Researcher: A leucine near the target's C-terminus sits against two antibody loops at once. The target is a phosphopantetheine attachment site protein from Bacillaceae, and the binder is an antibody Fv, numbered sequentially along each chain.

Target: MESTKHKILSLLSSEHSGVFPIEQIQEHLTLFEIGFDSVRYMEFIVLVEEMLNIEYPDNLLDIDSSMTVREIISTVLTVDV

Starting design: VH: QVQLKESGPGLVAPSQSLSITCTVSGFSLTDYEINWVRQPPEKGLEWLGMIDDDGIKDYNSALKSRLSITKDNSKSQVFLKMNSLQTDDTARYYCAMAPDGAGLLYWGQGTLVTVSA VL: NIMMTQSPSSLAVSAGEKVTMSCKSSQSLLNLDYNREFLAWYQQKPGQSPKLLIYWASTRFSGVPDRFTGSGSGTDFTLTINSVQTEDLAVYYCHQLQPPSTFGGGTKLEIK

A model of the two together, with the target as the first chain:
């Protein structure tokens, strides 16, 4: 079974909302460093909501492009439960 | 639905070892870390240690020499071992799950361990 | 180790009143990898396991009523209950998540 972390990384990748192959998406990189802007981030959020059948809380929708992949994974995992 | 359940010995003699199993469901140990926390009767919470999704461990520095945390991802089980128990180790022992860096989202009911001659 | 100090150790208020309680750490809780304060608040009602209220100093966990507000940064943190309800009778703990993790001593809230 594919882990939730791996699914999140896939959604951040060029396969879905991102710019780079999943192999180049490392947890310490920022959203800026993996090519995200506000448009790609909103697309990612929509995909997360669809994949996990969740509603992303409004207070967590604000993006700072200096946020890391690690922070995004933790945020999604906190919402998913 | 997320569930955690601790299973331990109840009563342990002084100087013996404690083994507690945390069995989890509704989430994967490859996605979340497990923390161990104890609470002596009528007292506060004391963090014991954790094992993260990658198997990296960290322990309370005052108890580190007596503690070991391991897990089996395929069985959805996390194990706490504590050596050289004394009466002041009497407490309710909890396991709790968290994503990295966030709070302890869900807790088990805890298991009471009494250390008595 | 990061020492956590909670105050007061106990307090009693009437239902509907505003309550604040303090949590102070011996070192900054800002985690630079997350750019978040690694501070959580828990509620433990009598005979129950603790329940998460607030993480990252100010983010409410799912299902936590709006009356619970976390604030603060660095070394000084506050939990506020804007209009205390009778079911809020509990001990409240703060918890720092920088390794190795530590809890505060707790603040017991009673309702007159």
């Amino acid at each position: 079974m594919e882990s939730t972390k791996h699914k999140i990384l896939s959604l951040l990748s060029s396969e879905h909302s991102g710019v780079f192959p999943i192999e180049q998406i490392q947890e310490h990189l920022t959203l800026f460093e993996i090519g995200f802007d506000s448009v790609r981030y909103m697309e990612f959020i929509v995909l997360v909501e669809e994949m996990l059948n969740i509603e992303y809380p409004d207070n967590l929708l604000d993006i700072d492009s200096s946020m890391t992949v690690r922070e995004i994974i933790s945020t999604v995992l906190t919402v998913d439960v | 639905q997320v569930q955690l359940k601790e299973s331990g010995p109840g009563l342990v003699a002084p100087s013996q070892s404690l083994s507690i199993t945390c069995t989890v469901s509704g989430f994967s140990l490859t996605d979340y870390e497990i923390n161990w926390v104890r609470q002596p009767p009528e007292k506060g919470l004391e963090w014991l240690g954790m094992i993260d999704d990658d198997g990296i461990k960290d322990y309370n520095s005052a108890l580190k020499s007596r503690l070991s945390i391991t897990k089996d991802n395929s069985k959805s089980q996390v194990f706490l071992k504590m050596n050289s128990l004394q009466t002041d180790d009497t407490a309710r022992y909890y396991c709790a799950m968290a994503p990295d860096g966030a709070g302890l989202l869900y807790w088990g009911q805890g298991t009471l361990v009494t250390v008595s001659a | 180790n990061i020492m956590m100090t909670q105050s007061p150790s106990s307090l009693a208020v009437s239902a509907g009143e505003k309550v604040t309680m303090s949590c102070k750490s011996s070192q900054s809780l800002l985690n630079l990898d997350y750019n978040r304060e690694f501070l959580a608040w828990y509620q433990q009602k009598p005979g129950q396991s603790p329940k998460l209220l607030i993480y990252w100093a100010s983010t409410r966990f799912s299902g936590v009523p709006d009356r619970f507000t976390g604030s603060g940064s660095g070394t000084d943190f506050t939990l506020t209950i804007n209009s205390v309800q009778t079911e809020d009778l509990a001990v409240y703990y703060c918890h720092q998540l920088q390794p190795p993790s530590t809890f505060g001593g707790g603040t017991k809230l009673e309702i007159k």

What holds that leucine?

Modeller: Heavy-chain Y32 and P99 both rest on it, at target position L77. The heavy chain also reaches target T4, K5, T78 and V81, while the light chain meets the charged target pair R70 and E71. All structures and binding outcomes here are computed predictions, not measurements.

Researcher: How does the first round, heavy-chain D31R in CDR-H1, fare?

Modeller: It badly underperforms the starting design, our initial reference, in silico. The aspartate hydrogen-bonds to both the backbone and side chain of target T4. A long, positive arginine probably cannot reproduce that fit, though the variant has no reliable pose to inspect.

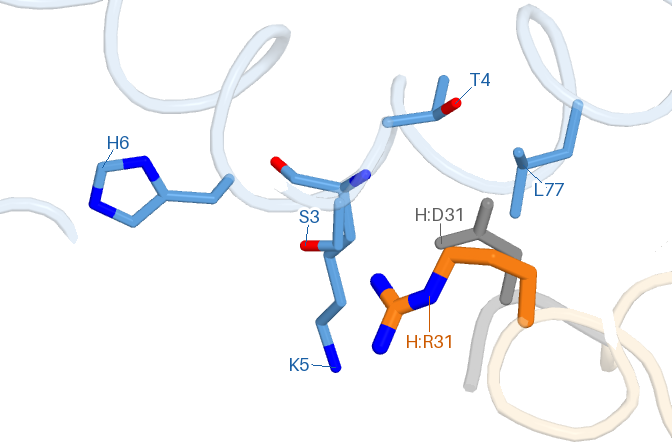
Heavy-chain D31R, with the old side chain gray, the new one orange, and target residues including T4 and K5 blue. Only one of the repeated predictions is pictured each time, with dashes for its possible hydrogen bonds; the description keeps to bonds found in a majority of the models.

Researcher: And its neighbour, with heavy-chain Y32I?

Modeller: This underperforms by a wide margin. The tyrosine lies against target L77 and V81 and hydrogen-bonds to the L77 backbone. Isoleucine has neither ring nor hydroxyl, which may be why the prediction finds no convincing placement.

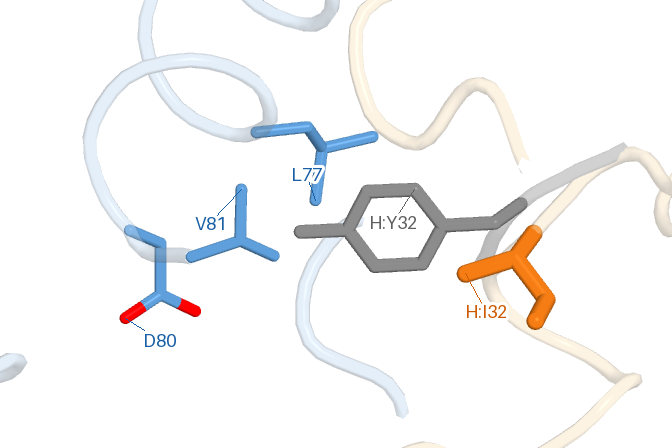
Heavy-chain Y32I, laid onto the earlier design's pose, beside target L77, D80 and V81.

Researcher: What about light-chain D33N+Y34R in CDR-L1?

Modeller: The pair falls far below the reference in silico. Light-chain D33 forms a salt bridge with target R70, and light-chain Y34 covers target R70 and E71. Removing an acid and adding a base near that arginine could be repulsive, but the new pose is uncertain and neither mutation is isolated.

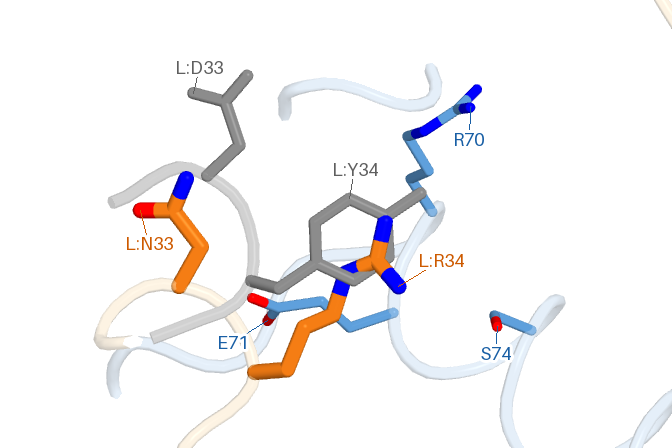
Light-chain D33N+Y34R with target R70, E71 and S74.

Researcher: What does heavy-chain Y32K do?

Modeller: It underperforms severely, with no dependable pose. Lysine can donate a hydrogen bond, but a flexible, charged chain seems a poor substitute for a ring against hydrophobic target L77 and V81.

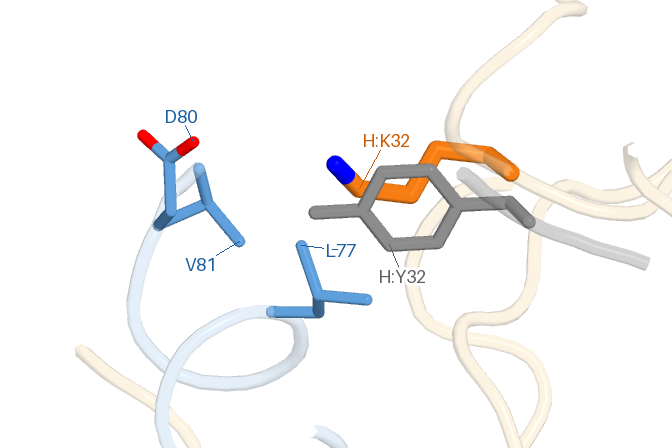
Heavy-chain Y32K near target L77, D80 and V81.

Researcher: And heavy-chain T30I, also in CDR-H1?

Modeller: It outperforms in silico and becomes the reference. Threonine only grazes target S3, whereas isoleucine settles against both M1 and S3. The larger nonpolar side chain plausibly buries more of the target's N-terminus.

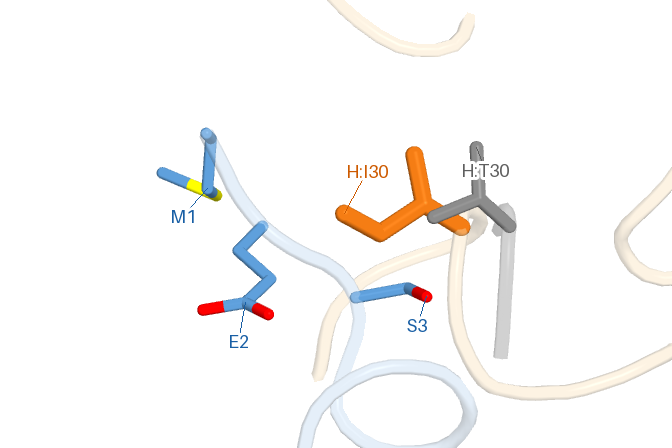
Heavy-chain T30I with target M1, E2 and S3.

Researcher: How does heavy-chain D100N in CDR-H3 compare?

Modeller: It outperforms the reference and is carried forward. Both residues make the same hydrogen bond from their backbone to target S74, so the contacts do not explain the gain. Shedding a charge with no salt-bridge partner may help.

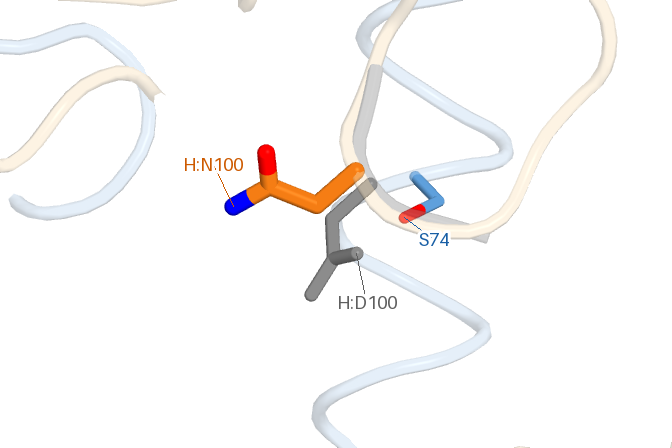
Heavy-chain D100N beside target S74.

Researcher: What comes of heavy-chain P99Y + light-chain R36W?

Modeller: Together they underperform. The tyrosine keeps proline's contacts with target S74, L77 and T78. The tryptophan touches target E71 and S74 but gives up the E71 salt bridge. Despite new contacts elsewhere, heavy-chain D53 loses its bridge to target K5, and heavy-chain N100 its bond to target S74. Those polar losses may outweigh the gains, with either mutation potentially responsible.

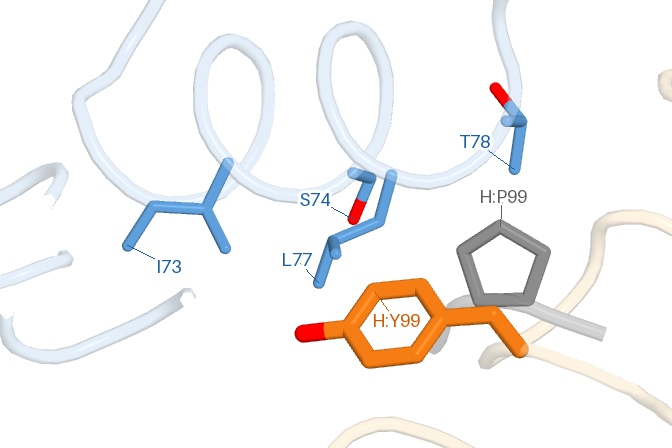
Heavy-chain P99Y among target I73, S74, L77 and T78.

Researcher: And the round with heavy-chain D31S+D58N?

Modeller: It underperforms heavily in silico. Serine retains the hydrogen bonds to target T4 but loses aspartate's packing against target T4 and L77, while light-chain Y55 gains a bond to target T78. Heavy-chain position 58, in CDR-H2, has no lasting target contact either way. This round alone cannot divide the blame.

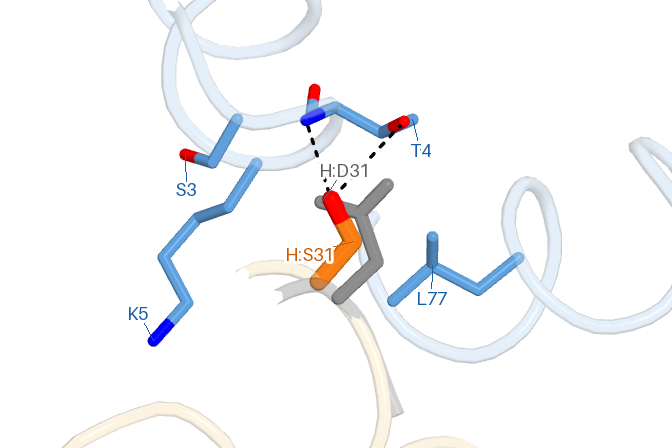
Heavy-chain D31S with target S3, T4, K5 and L77.

Researcher: What happens with heavy-chain I30N?

Modeller: It underperforms, so isoleucine stays. Asparagine lets go of target M1 and S3. Like the original threonine it is polar, which supports the idea that nonpolar packing matters here.

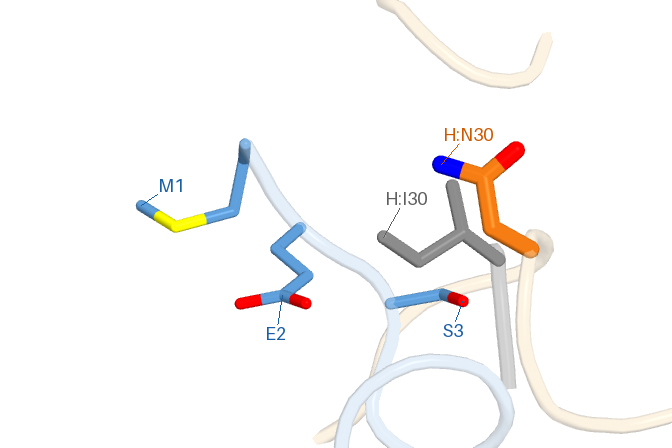
Heavy-chain I30N near target M1, E2 and S3.

Researcher: How about heavy-chain D53W in CDR-H2?

Modeller: The mutation underperforms in silico. A salt bridge to target K5 gives way to a glancing touch, suggesting that aromatic bulk cannot replace a complementary charge beside this lysine.

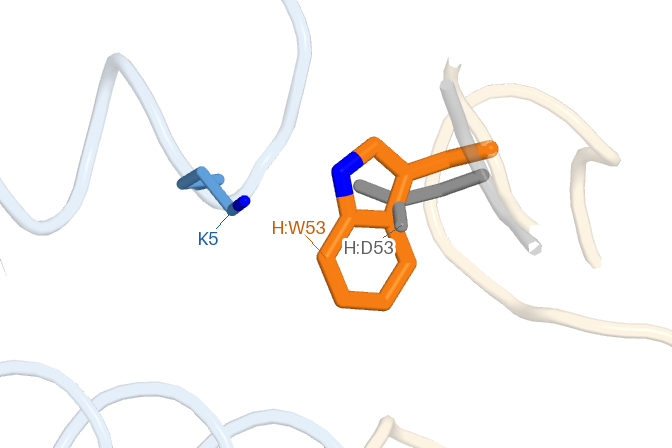
Heavy-chain D53W beside target K5.

Researcher: And heavy-chain D31S by itself?

Modeller: It underperforms, though less than when paired. Again the hydrogen bonds to target T4 survive and light-chain Y55 gains one to target T78, but packing against target T4 and L77 disappears, which probably accounts for the cost. Heavy-chain D58N apparently deepens the loss in the pair, for reasons the contacts do not show.

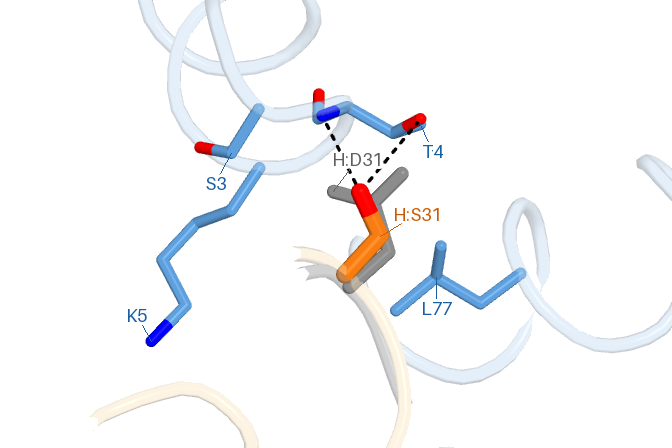
Heavy-chain D31S alongside target S3, T4, K5 and L77.

Researcher: Where does heavy-chain L105S in CDR-H3 land?

Modeller: It underperforms the reference. Leucine leans on target T78, while serine makes no sustained contact. It is likely too short and polar to cover that part of the helix.

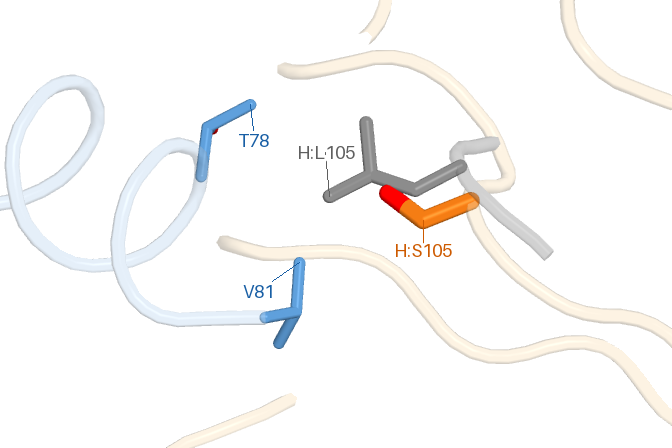
Heavy-chain L105S with target T78 and V81.

Researcher: What about heavy-chain D58N+N100P?

Modeller: This pair outperforms in silico, and both mutations join the reference. Proline preserves the backbone hydrogen bond to target S74 and adds packing against target L77. Light-chain Y34 picks up contact with target S74 as heavy-chain P99 loses it, and heavy-chain N58 still has no stable partner on the target. Proline's rigid, nonpolar ring is a plausible cause, but it is not tested alone.

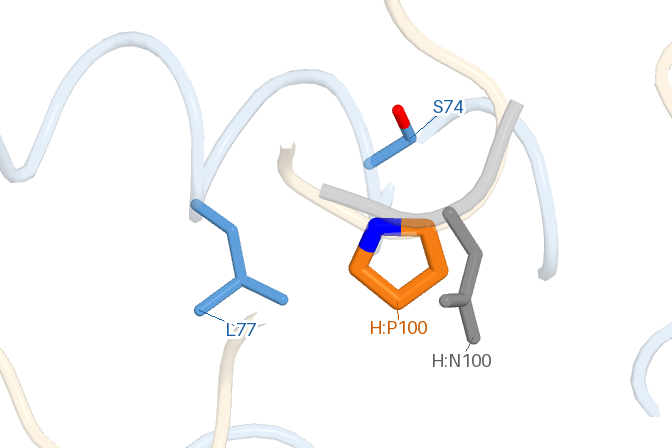
Heavy-chain N100P beside target S74 and L77.

Researcher: How does heavy-chain Y32W do?

Modeller: It underperforms by a large margin. Tryptophan still covers target L77 and V81 but loses the hydrogen bond to the L77 backbone. Heavy-chain V2, P99 and P100 also lose contact with target V81, T78 and L77 respectively, although heavy-chain L105 now reaches target V81. Taken with isoleucine and lysine, this suggests the site needs tyrosine's particular size and hydroxyl.

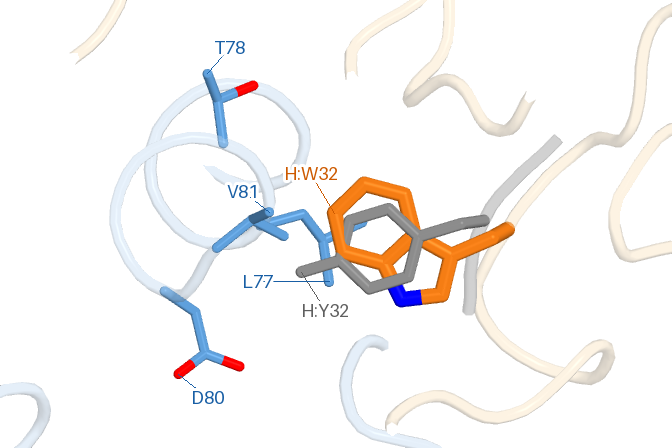
Heavy-chain Y32W among target L77, T78, D80 and V81.

Researcher: And light-chain R36K in CDR-L1?

Modeller: It outperforms in silico and is kept. Lysine, like arginine, lies against target E71 and forms the salt bridge that tryptophan lacks. Elsewhere, heavy-chain D31 regains contact with target L77 and light-chain Y34 leaves target S74. These shifts do not clearly explain the preference for lysine.

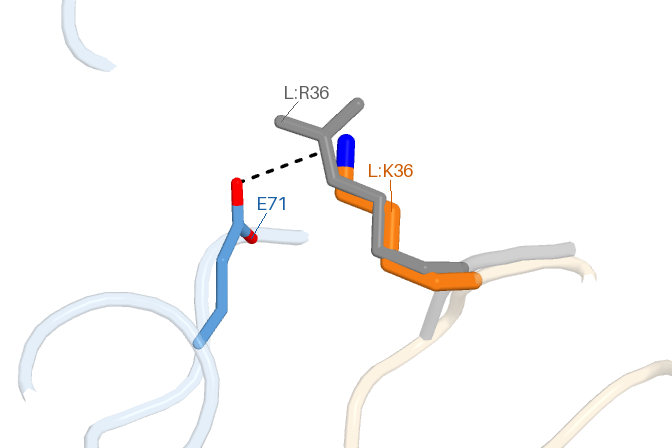
Light-chain R36K beside target E71.

Researcher: Which design is best overall?

Modeller: The one carrying heavy-chain T30I+D58N+D100P and light-chain R36K. It far outperforms the start in silico, and its interface is predicted with confidence.

Final design: VH: QVQLKESGPGLVAPSQSLSITCTVSGFSLIDYEINWVRQPPEKGLEWLGMIDDDGIKNYNSALKSRLSITKDNSKSQVFLKMNSLQTDDTARYYCAMAPPGAGLLYWGQGTLVTVSA VL: NIMMTQSPSSLAVSAGEKVTMSCKSSQSLLNLDYNKEFLAWYQQKPGQSPKLLIYWASTRFSGVPDRFTGSGSGTDFTLTINSVQTEDLAVYYCHQLQPPSTFGGGTKLEIK

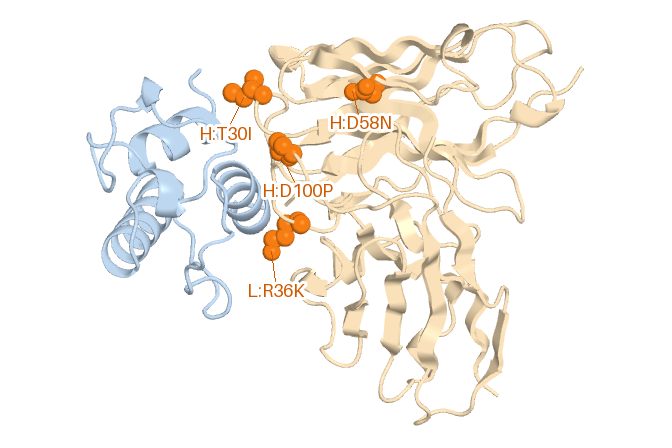
The whole final complex, with the target pale blue, the binder pale orange, and side chains that differ from the start as orange spheres.

Researcher: So what does this target want from a binder?

Modeller: The predictions favor close, largely nonpolar cover over target L77, T78 and V81. Heavy-chain Y32 is central, offering a ring and a hydrogen bond to the target's backbone, supported by heavy-chain P99, L105 and an uncharged residue at 100, proline in the best design. At the target's N-terminus they favor hydrophobic heavy-chain I30 against target M1 and S3, heavy-chain D31 on target T4, and acidic heavy-chain D53 opposite target K5.

On the light chain they favor matched charges: D33 facing target R70 and K36 facing target E71, with Y34 lying across both. They disfavor replacing heavy-chain D31 or Y32, putting small polar residues at heavy-chain 30 or 105, and trading salt bridges for aromatic bulk.